Q: The target is a TubC N-terminal docking domain-containing protein from Methylovulum, possibly just one domain of it: MGALSKIQTAGFTINLIGDSFEVTPASALTDGQRVFLKSHKAEIIAELRAEQATNDADTFDDRHHCHECRNLINGRCITQRFRPVDDIPRRCADYVGRVRS

The starting binder is a nanobody: QVQLVESGGGLVQAGGSLRLSCAASGYIDSDYAMGWYRQAPGKERELVAGIPLSVDSPYYADSVKGRFTISRDNAKNTVYLQMNSLKPEDTAVYYCAAEDLFRPNGLYWGQGTQVTVSS

Modelled complex:
Amino acid sequence: MGALSKIQTAGFTINLIGDSFEVTPASALTDGQRVFLKSHKAEIIAELRAEQATNDADTFDDRHHCHECRNLINGRCITQRFRPVDDIPRRCADYVGRVRS
Amino acid sequence: QVQLVESGGGLVQAGGSLRLSCAASGYIDSDYAMGWYRQAPGKERELVAGIPLSVDSPYYADSVKGRFTISRDNAKNTVYLQMNSLKPEDTAVYYCAAEDLFRPNGLYWGQGTQVTVSS
Repeated sequence: MGALSKIQTAGFTINLIGDSFEVTPASALTDGQRVFLKSHKAEIIAELRAEQATNDADTFDDRHHCHECRNLINGRCITQRFRPVDDIPRRCADYVGRVRS
Repeated sequence: QVQLVESGGGLVQAGGSLRLSCAASGYIDSDYAMGWYRQAPGKERELVAGIPLSVDSPYYADSVKGRFTISRDNAKNTVYLQMNSLKPEDTAVYYCAAEDLFRPNGLYWGQGTQVTVSS
């Protein structure tokens, strides 16, 4: 369990601010927790940057598979007028998801 | 379950020294900090000194910096408070504390030891 996970488990939110971080609520930190944060500053910043990069990749991936789209009829996309021959995710402005059942 | 036993309190003249000890029994790991608080009659309990068990970085109240030193013996789960240049203002009940820095309900207190500094 890394340093970032430990202090988050204690109920704090930690956000990157430039080359450092901000802890919320700062008024709830004990002196032992403050010393822990100061001593592990570089580790926490590295973990926050790694976490942000992972979240940005997940959030930024707004692609969809054509086989999941209602506009794919008989192997042909009726709005984009092509036959998707692969199963790769694409960004498509006309995507309409199939109903979950 | 953690139990804390303080020792070393007593009566001392101003300018004197005392050494407090606190032995912990039960499970304590590197996620804890151990330390000392004190409470004088009619005042709130206040931090005196502490040390996280994962980091050799003690911390002190401003009123005791340069006079008090906290140390630890991890093999015995024991912390010591060396109190030098004692003043009447240091008179209080001194409580050992062990705090789980990350989990709730992990705060433990000793029963306290009286320190009295006479003029």

Where do the two meet?

A: The site is mostly helical, taking in target Lys6, Ile7 and Ala10 and a stretch running onward from Thr30. The nanobody meets it with all three CDR loops and some framework. All structures and outcomes here are computed, and none has been checked by experiment. Residues are numbered sequentially along each chain, without an antibody numbering scheme.

Q: What does Asp31Ile, in the binder's CDR1, do?

A: Predicted binding is reduced. Binder Asp31 forms a salt bridge with target Lys6, and with isoleucine the nanobody has no reliable pose. A hydrocarbon side chain cannot pair with lysine's charge, which probably explains the loss. The starting design remains the incumbent, the best so far.

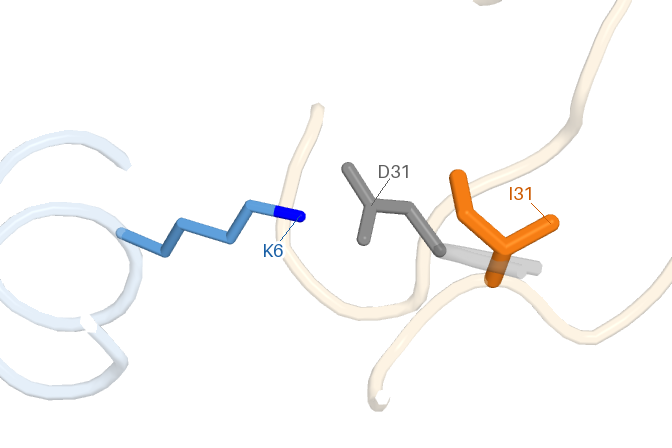
Asp31Ile is shown beside target Lys6, with the old side chain gray, the new one orange and target residues blue. Here and below, any dashes link polar atoms that lie close in one sampled model; the description keeps to bonds found in a majority of the models.

Q: And Pro52Leu, in CDR2?

A: This variant is a better predicted binder and becomes the incumbent. Both side chains touch target Val35, but the surroundings shift. Binder Tyr37 now touches and hydrogen-bonds to target Asp31, and binder Pro104 reaches target Ala10, while binder Tyr59 leaves target Asp31 and Gly32. Leucine may help by letting the nanobody settle differently.

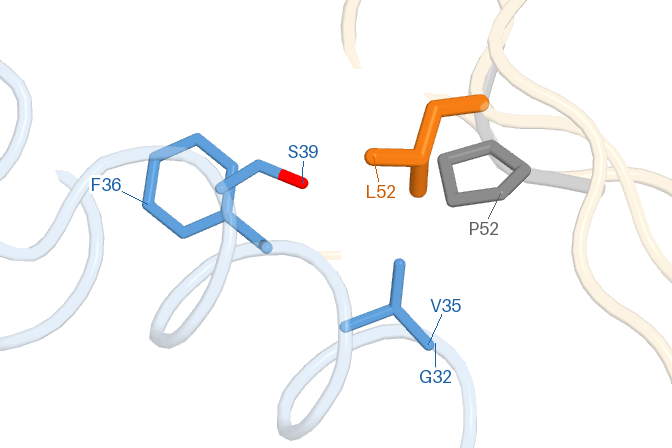
Pro52Leu is shown with target Gly32, Val35, Phe36 and Ser39.

Q: How does Phe102Tyr, in CDR3, fare?

A: The predicted effect is strongly negative. Binder Phe102 lies against target Lys6 and Phe36, whereas tyrosine yields no dependable placement. It adds only a hydroxyl, so this spot may lack either room or a partner for that group.

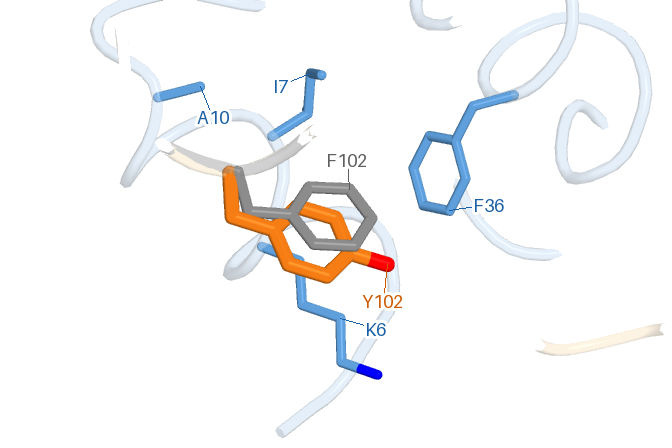
Phe102Tyr is shown with target Lys6, Ile7, Ala10 and Phe36.

Q: What about Phe102Ile?

A: It is inferior by the score. Isoleucine keeps target Lys6 and picks up Thr9 but loses Phe36. Binder Tyr59 regains target Asp31, while binder Tyr37 and Pro104 lose packing. Being hydrophobic seems insufficient here without the ring's reach to Phe36, and Phe102 stays.

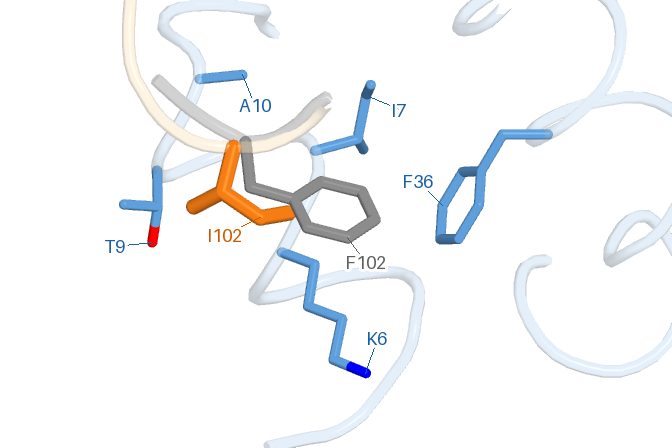
Phe102Ile appears among target Lys6, Ile7, Thr9, Ala10 and Phe36.

Q: What follows from Glu99Asn, also in CDR3?

A: Predicted binding is sharply reduced. Binder Glu99 rests against target Thr30 and hydrogen-bonds to it; with asparagine, the complex has no clear arrangement. Asparagine can form hydrogen bonds too, but it is shorter and neutral, so reach or charge may matter.

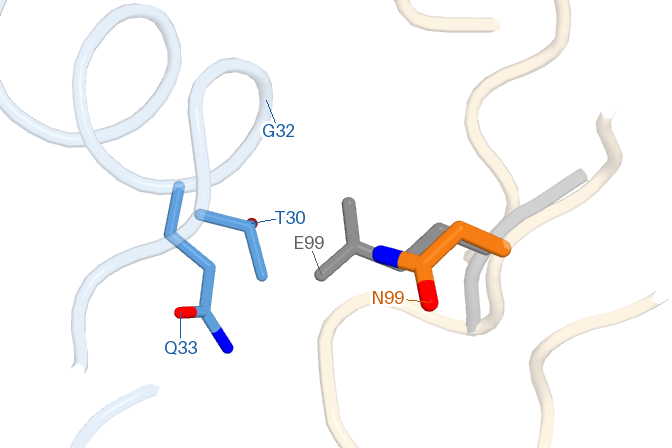
Glu99Asn is drawn with target Thr30, Gly32 and Gln33.

Q: How does Tyr59Met, on the CDR2 side, compare?

A: It is a poorer predicted binder. Methionine touches target Val35 just as tyrosine does. Binder Leu52 gains target Phe36 and binder Ser57 hydrogen-bonds to target Ser39, while binder Pro104 loses target Ala10. These contacts do not readily explain the drop.

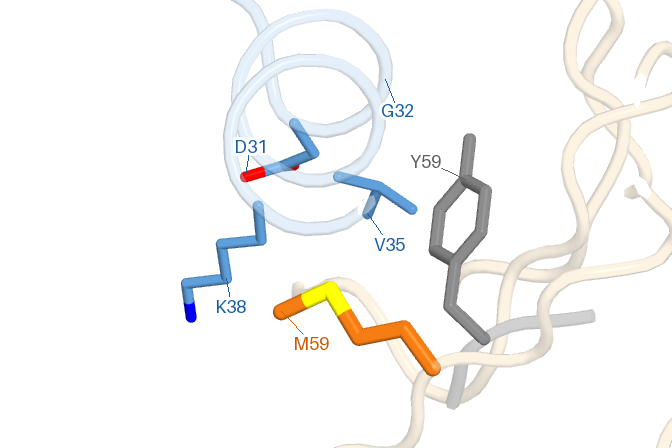
Tyr59Met is shown with target Asp31, Gly32, Val35 and Lys38.

Q: And Tyr59Trp?

A: Predicted binding is essentially unchanged, so the incumbent keeps Tyr59. Tryptophan covers target Gly32 as well as Val35, and binder Leu52 and Phe102 gain target Phe36 and Ala10, respectively. However, binder Tyr37 and Leu47 both lose hold of target Asp31. The gains and losses plausibly cancel.

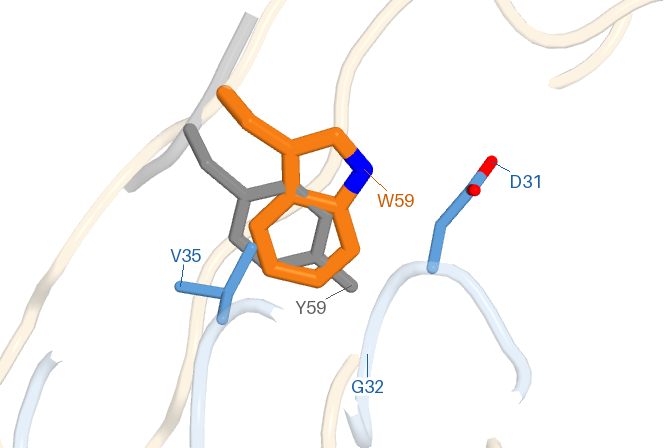
Tyr59Trp appears beside target Asp31, Gly32 and Val35.

Q: What does Leu52Ile do?

A: The predicted effect is negative, and Leu52 stays. Isoleucine adds target Gly32 to the Val35 contact, and binder Tyr59 gains target Asp31 while binder Tyr37 stops packing there. Isoleucine branches closer to the backbone than leucine, a shape that may fit less comfortably.

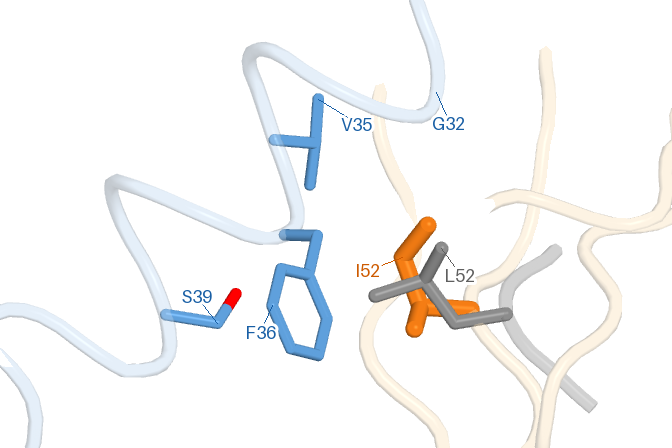
Leu52Ile is drawn with target Gly32, Val35, Phe36 and Ser39.

Q: What about Ala33Phe, in CDR1?

A: Predicted binding is improved, and this variant takes over as the incumbent. Alanine has no consistent contact with the target, while phenylalanine lies over target Gly32 and Val35. Glycine's lack of a side chain leaves a patch of helix exposed, which a flat ring is well suited to cover. Binder Leu52 also gains target Phe36, and binder Phe102 replaces Pro104 against target Ala10.

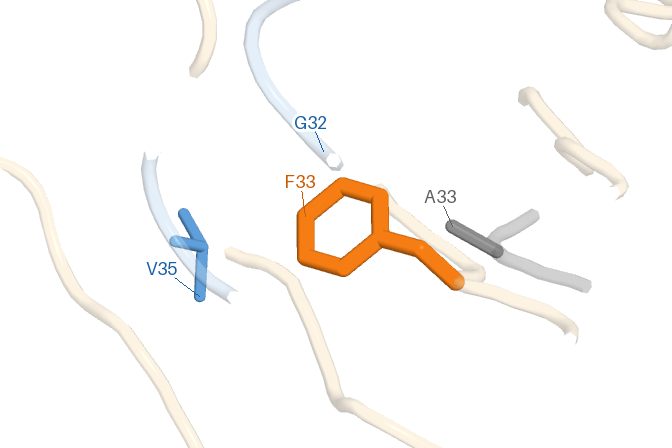
Ala33Phe is shown with target Gly32 and Val35.

Q: How does Glu99Phe turn out?

A: It is a much poorer predicted binder, with no trustworthy pose. A phenyl ring cannot reproduce glutamate's hydrogen bond to target Thr30. Together with the asparagine result, this suggests a need for a long, charged hydrogen-bond acceptor.

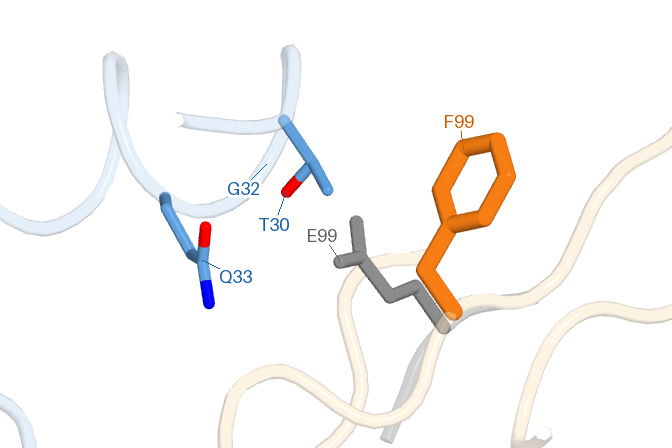
Glu99Phe appears with target Thr30, Gly32 and Gln33.

Q: And Leu101His, in CDR3?

A: That variant is far inferior by the score. Binder Leu101 nestles against target Gly32, Gln33 and Phe36, and its backbone hydrogen-bonds to Gln33. With histidine the docking becomes uncertain, perhaps because a polar, rigid ring fits this largely nonpolar spot badly.

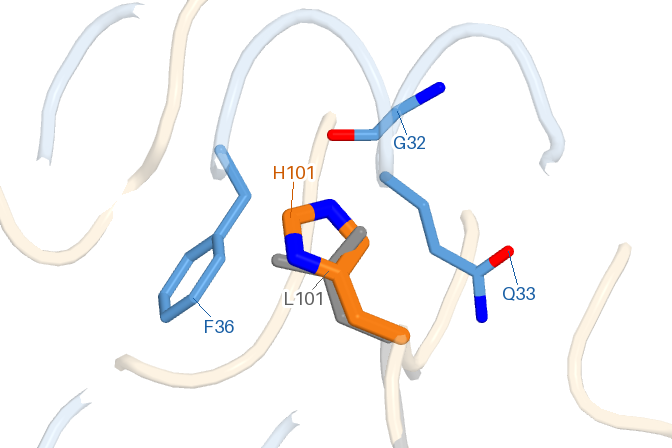
Leu101His is drawn beside target Gly32, Gln33 and Phe36.

Q: What happens with Phe33Ser?

A: Predicted binding is greatly reduced. The ring covering target Gly32 and Val35 is gone, and no convincing pose remains. Small, polar serine presumably cannot cover that patch. The earlier design does dock with alanine here, so polarity may cost something beyond the lost bulk.

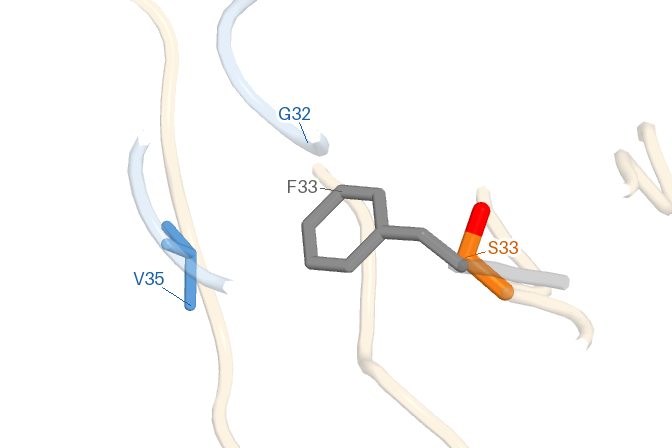
Phe33Ser is shown with target Gly32 and Val35.

Q: What does Leu52Ile do now that binder Phe33 is present?

A: It gives a poorer predicted binder than the incumbent. Both isomers touch target Val35 and Phe36, so the contacts offer no explanation. A subtler difference in shape is possible.

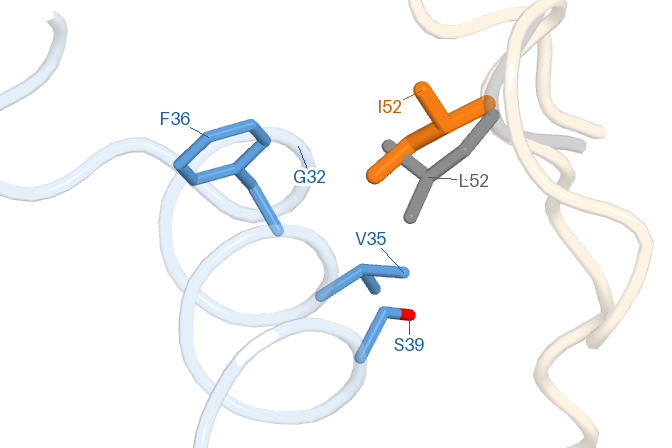
Leu52Ile appears among target Gly32, Val35, Phe36 and Ser39.

Q: How about Leu101Pro?

A: The predicted effect is heavily negative. Proline retains target Gly32 and Gln33, including the backbone hydrogen bond, and binder Phe102 also picks up Gln33. But position 101 no longer reaches target Phe36. That lost contact, or proline's constraint on the loop, is a likely cause.

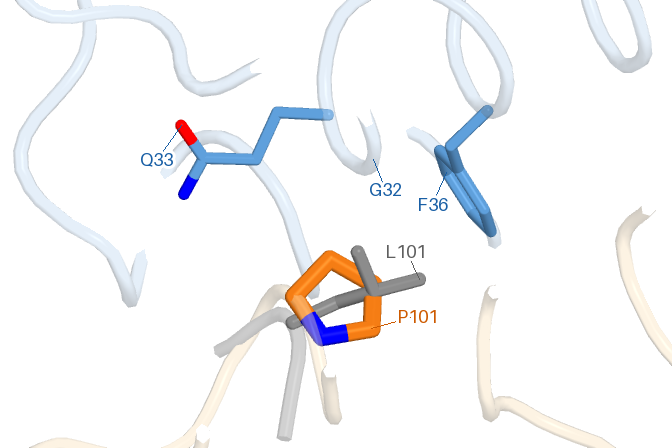
Leu101Pro is shown with target Gly32, Gln33 and Phe36.

Q: And Leu101Asn?

A: Predicted binding is severely reduced, and the nanobody finds no well-defined position. Asparagine is close to leucine in size but puts a polar amide where leucine meets target Gly32, Gln33 and Phe36. All three replacements point toward a nonpolar side chain long enough to reach Phe36.

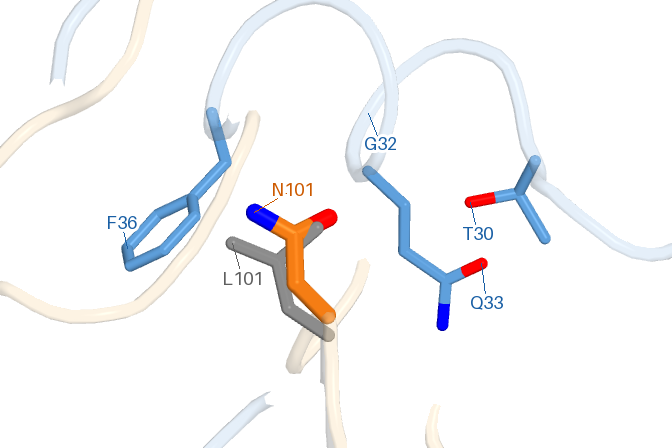
Leu101Asn is drawn with target Thr30, Gly32, Gln33 and Phe36.

Q: What is the result of Tyr59Arg?

A: It is inferior by the score. Arginine still touches target Val35 but brings a positive charge near target Lys38, so repulsion may contribute. Since neutral methionine also falls short and tryptophan holds level, losing the aromatic ring could matter too.

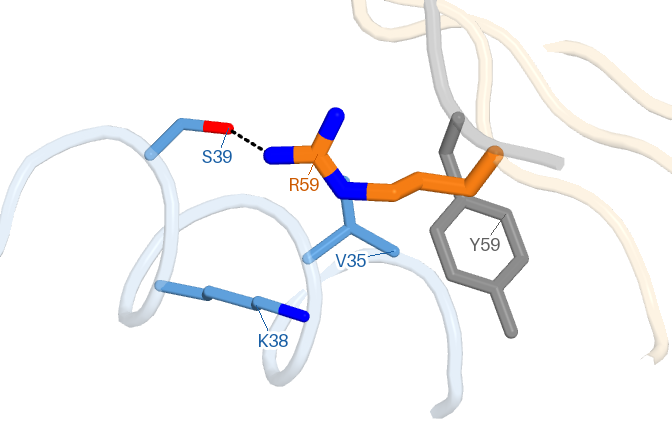
Tyr59Arg appears beside target Val35, Lys38 and Ser39.

Q: What about Leu52Gly?

A: This is a far poorer predicted binder, lacking a credible pose. Glycine removes the side chain that meets target Val35 and Phe36, probably leaving a gap and loosening CDR2.

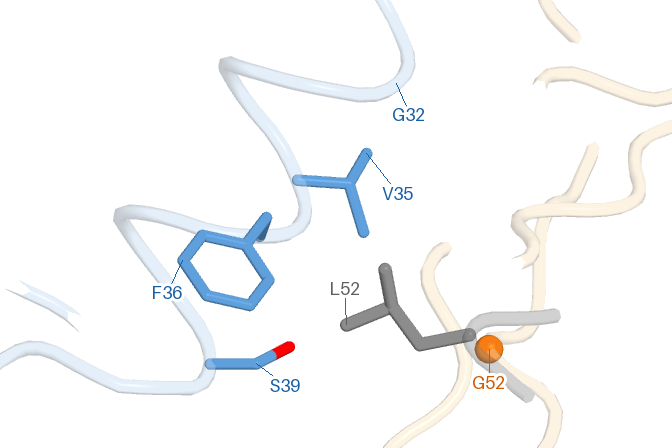
Leu52Gly is shown with target Gly32, Val35, Phe36 and Ser39.

Q: How does Ser54Asp, in CDR2, fare?

A: The predicted effect is positive, making this variant the incumbent. Serine only grazes target His40, whereas aspartate hydrogen-bonds to it. A carboxylate reaches a little farther and readily accepts a hydrogen bond from histidine, which likely accounts for the gain.

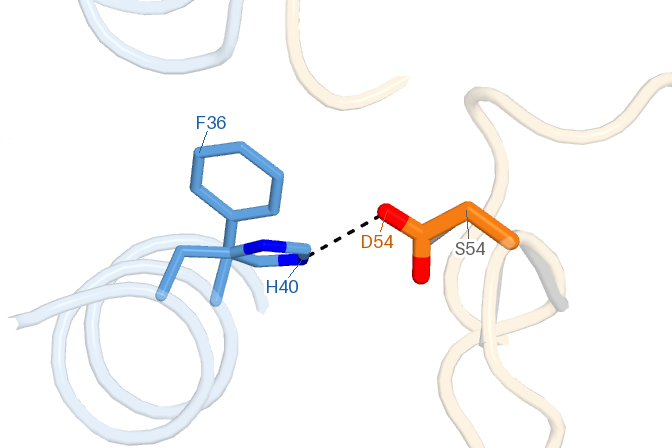
Ser54Asp is drawn with target Phe36 and His40.

Q: And Leu52Ile with binder Asp54 in place?

A: Predicted binding is much reduced. Isoleucine keeps target Val35 and Phe36, but the hydrogen bond from binder Asp54 to target His40 disappears. Its branching may nudge the loop out of position. Leucine is thus preferred in all three backgrounds.

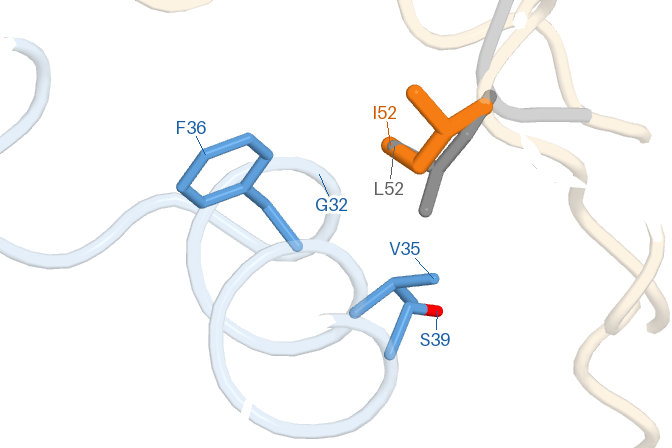
Leu52Ile is shown beside target Gly32, Val35, Phe36 and Ser39.

Q: Which design is best overall?

A: The one carrying Ala33Phe, Pro52Leu and Ser54Asp: QVQLVESGGGLVQAGGSLRLSCAASGYIDSDYFMGWYRQAPGKERELVAGILLDVDSPYYADSVKGRFTISRDNAKNTVYLQMNSLKPEDTAVYYCAAEDLFRPNGLYWGQGTQVTVSS

It is a far better predicted binder than the start, though confidence in its modelled interface is only moderate.

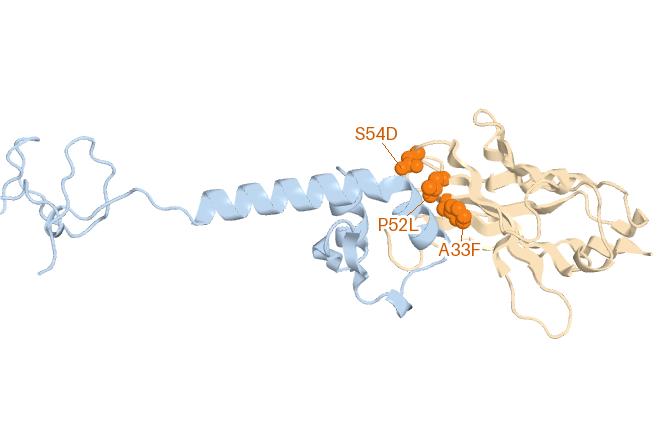
The whole final complex shows the target in pale blue, the binder in pale orange and the side chains that differ from the start as orange spheres.

Q: What does this target want from a binder?

A: The predictions favor close nonpolar coverage of target Gly32, Val35 and Phe36. On the binder, that means phenylalanine at 33, leucine at 52 and 101, and an aromatic ring at 59, where tyrosine and tryptophan do about equally well. Binder Phe102 extends the coverage from target Phe36 to Lys6, Ile7 and Ala10.

Around this core they favor acidic partners: binder Asp31 for target Lys6, binder Glu99 for target Thr30, and binder Asp54 for target His40. Framework Tyr37 and Leu47 meet target Asp31, though no variant tests them directly.

They argue against giving up the acids at binder 31 and 99, a small polar residue at 33, glycine or isoleucine at 52, polar residues or proline at 101, tyrosine or isoleucine at 102, and probably a positive charge near target Lys38.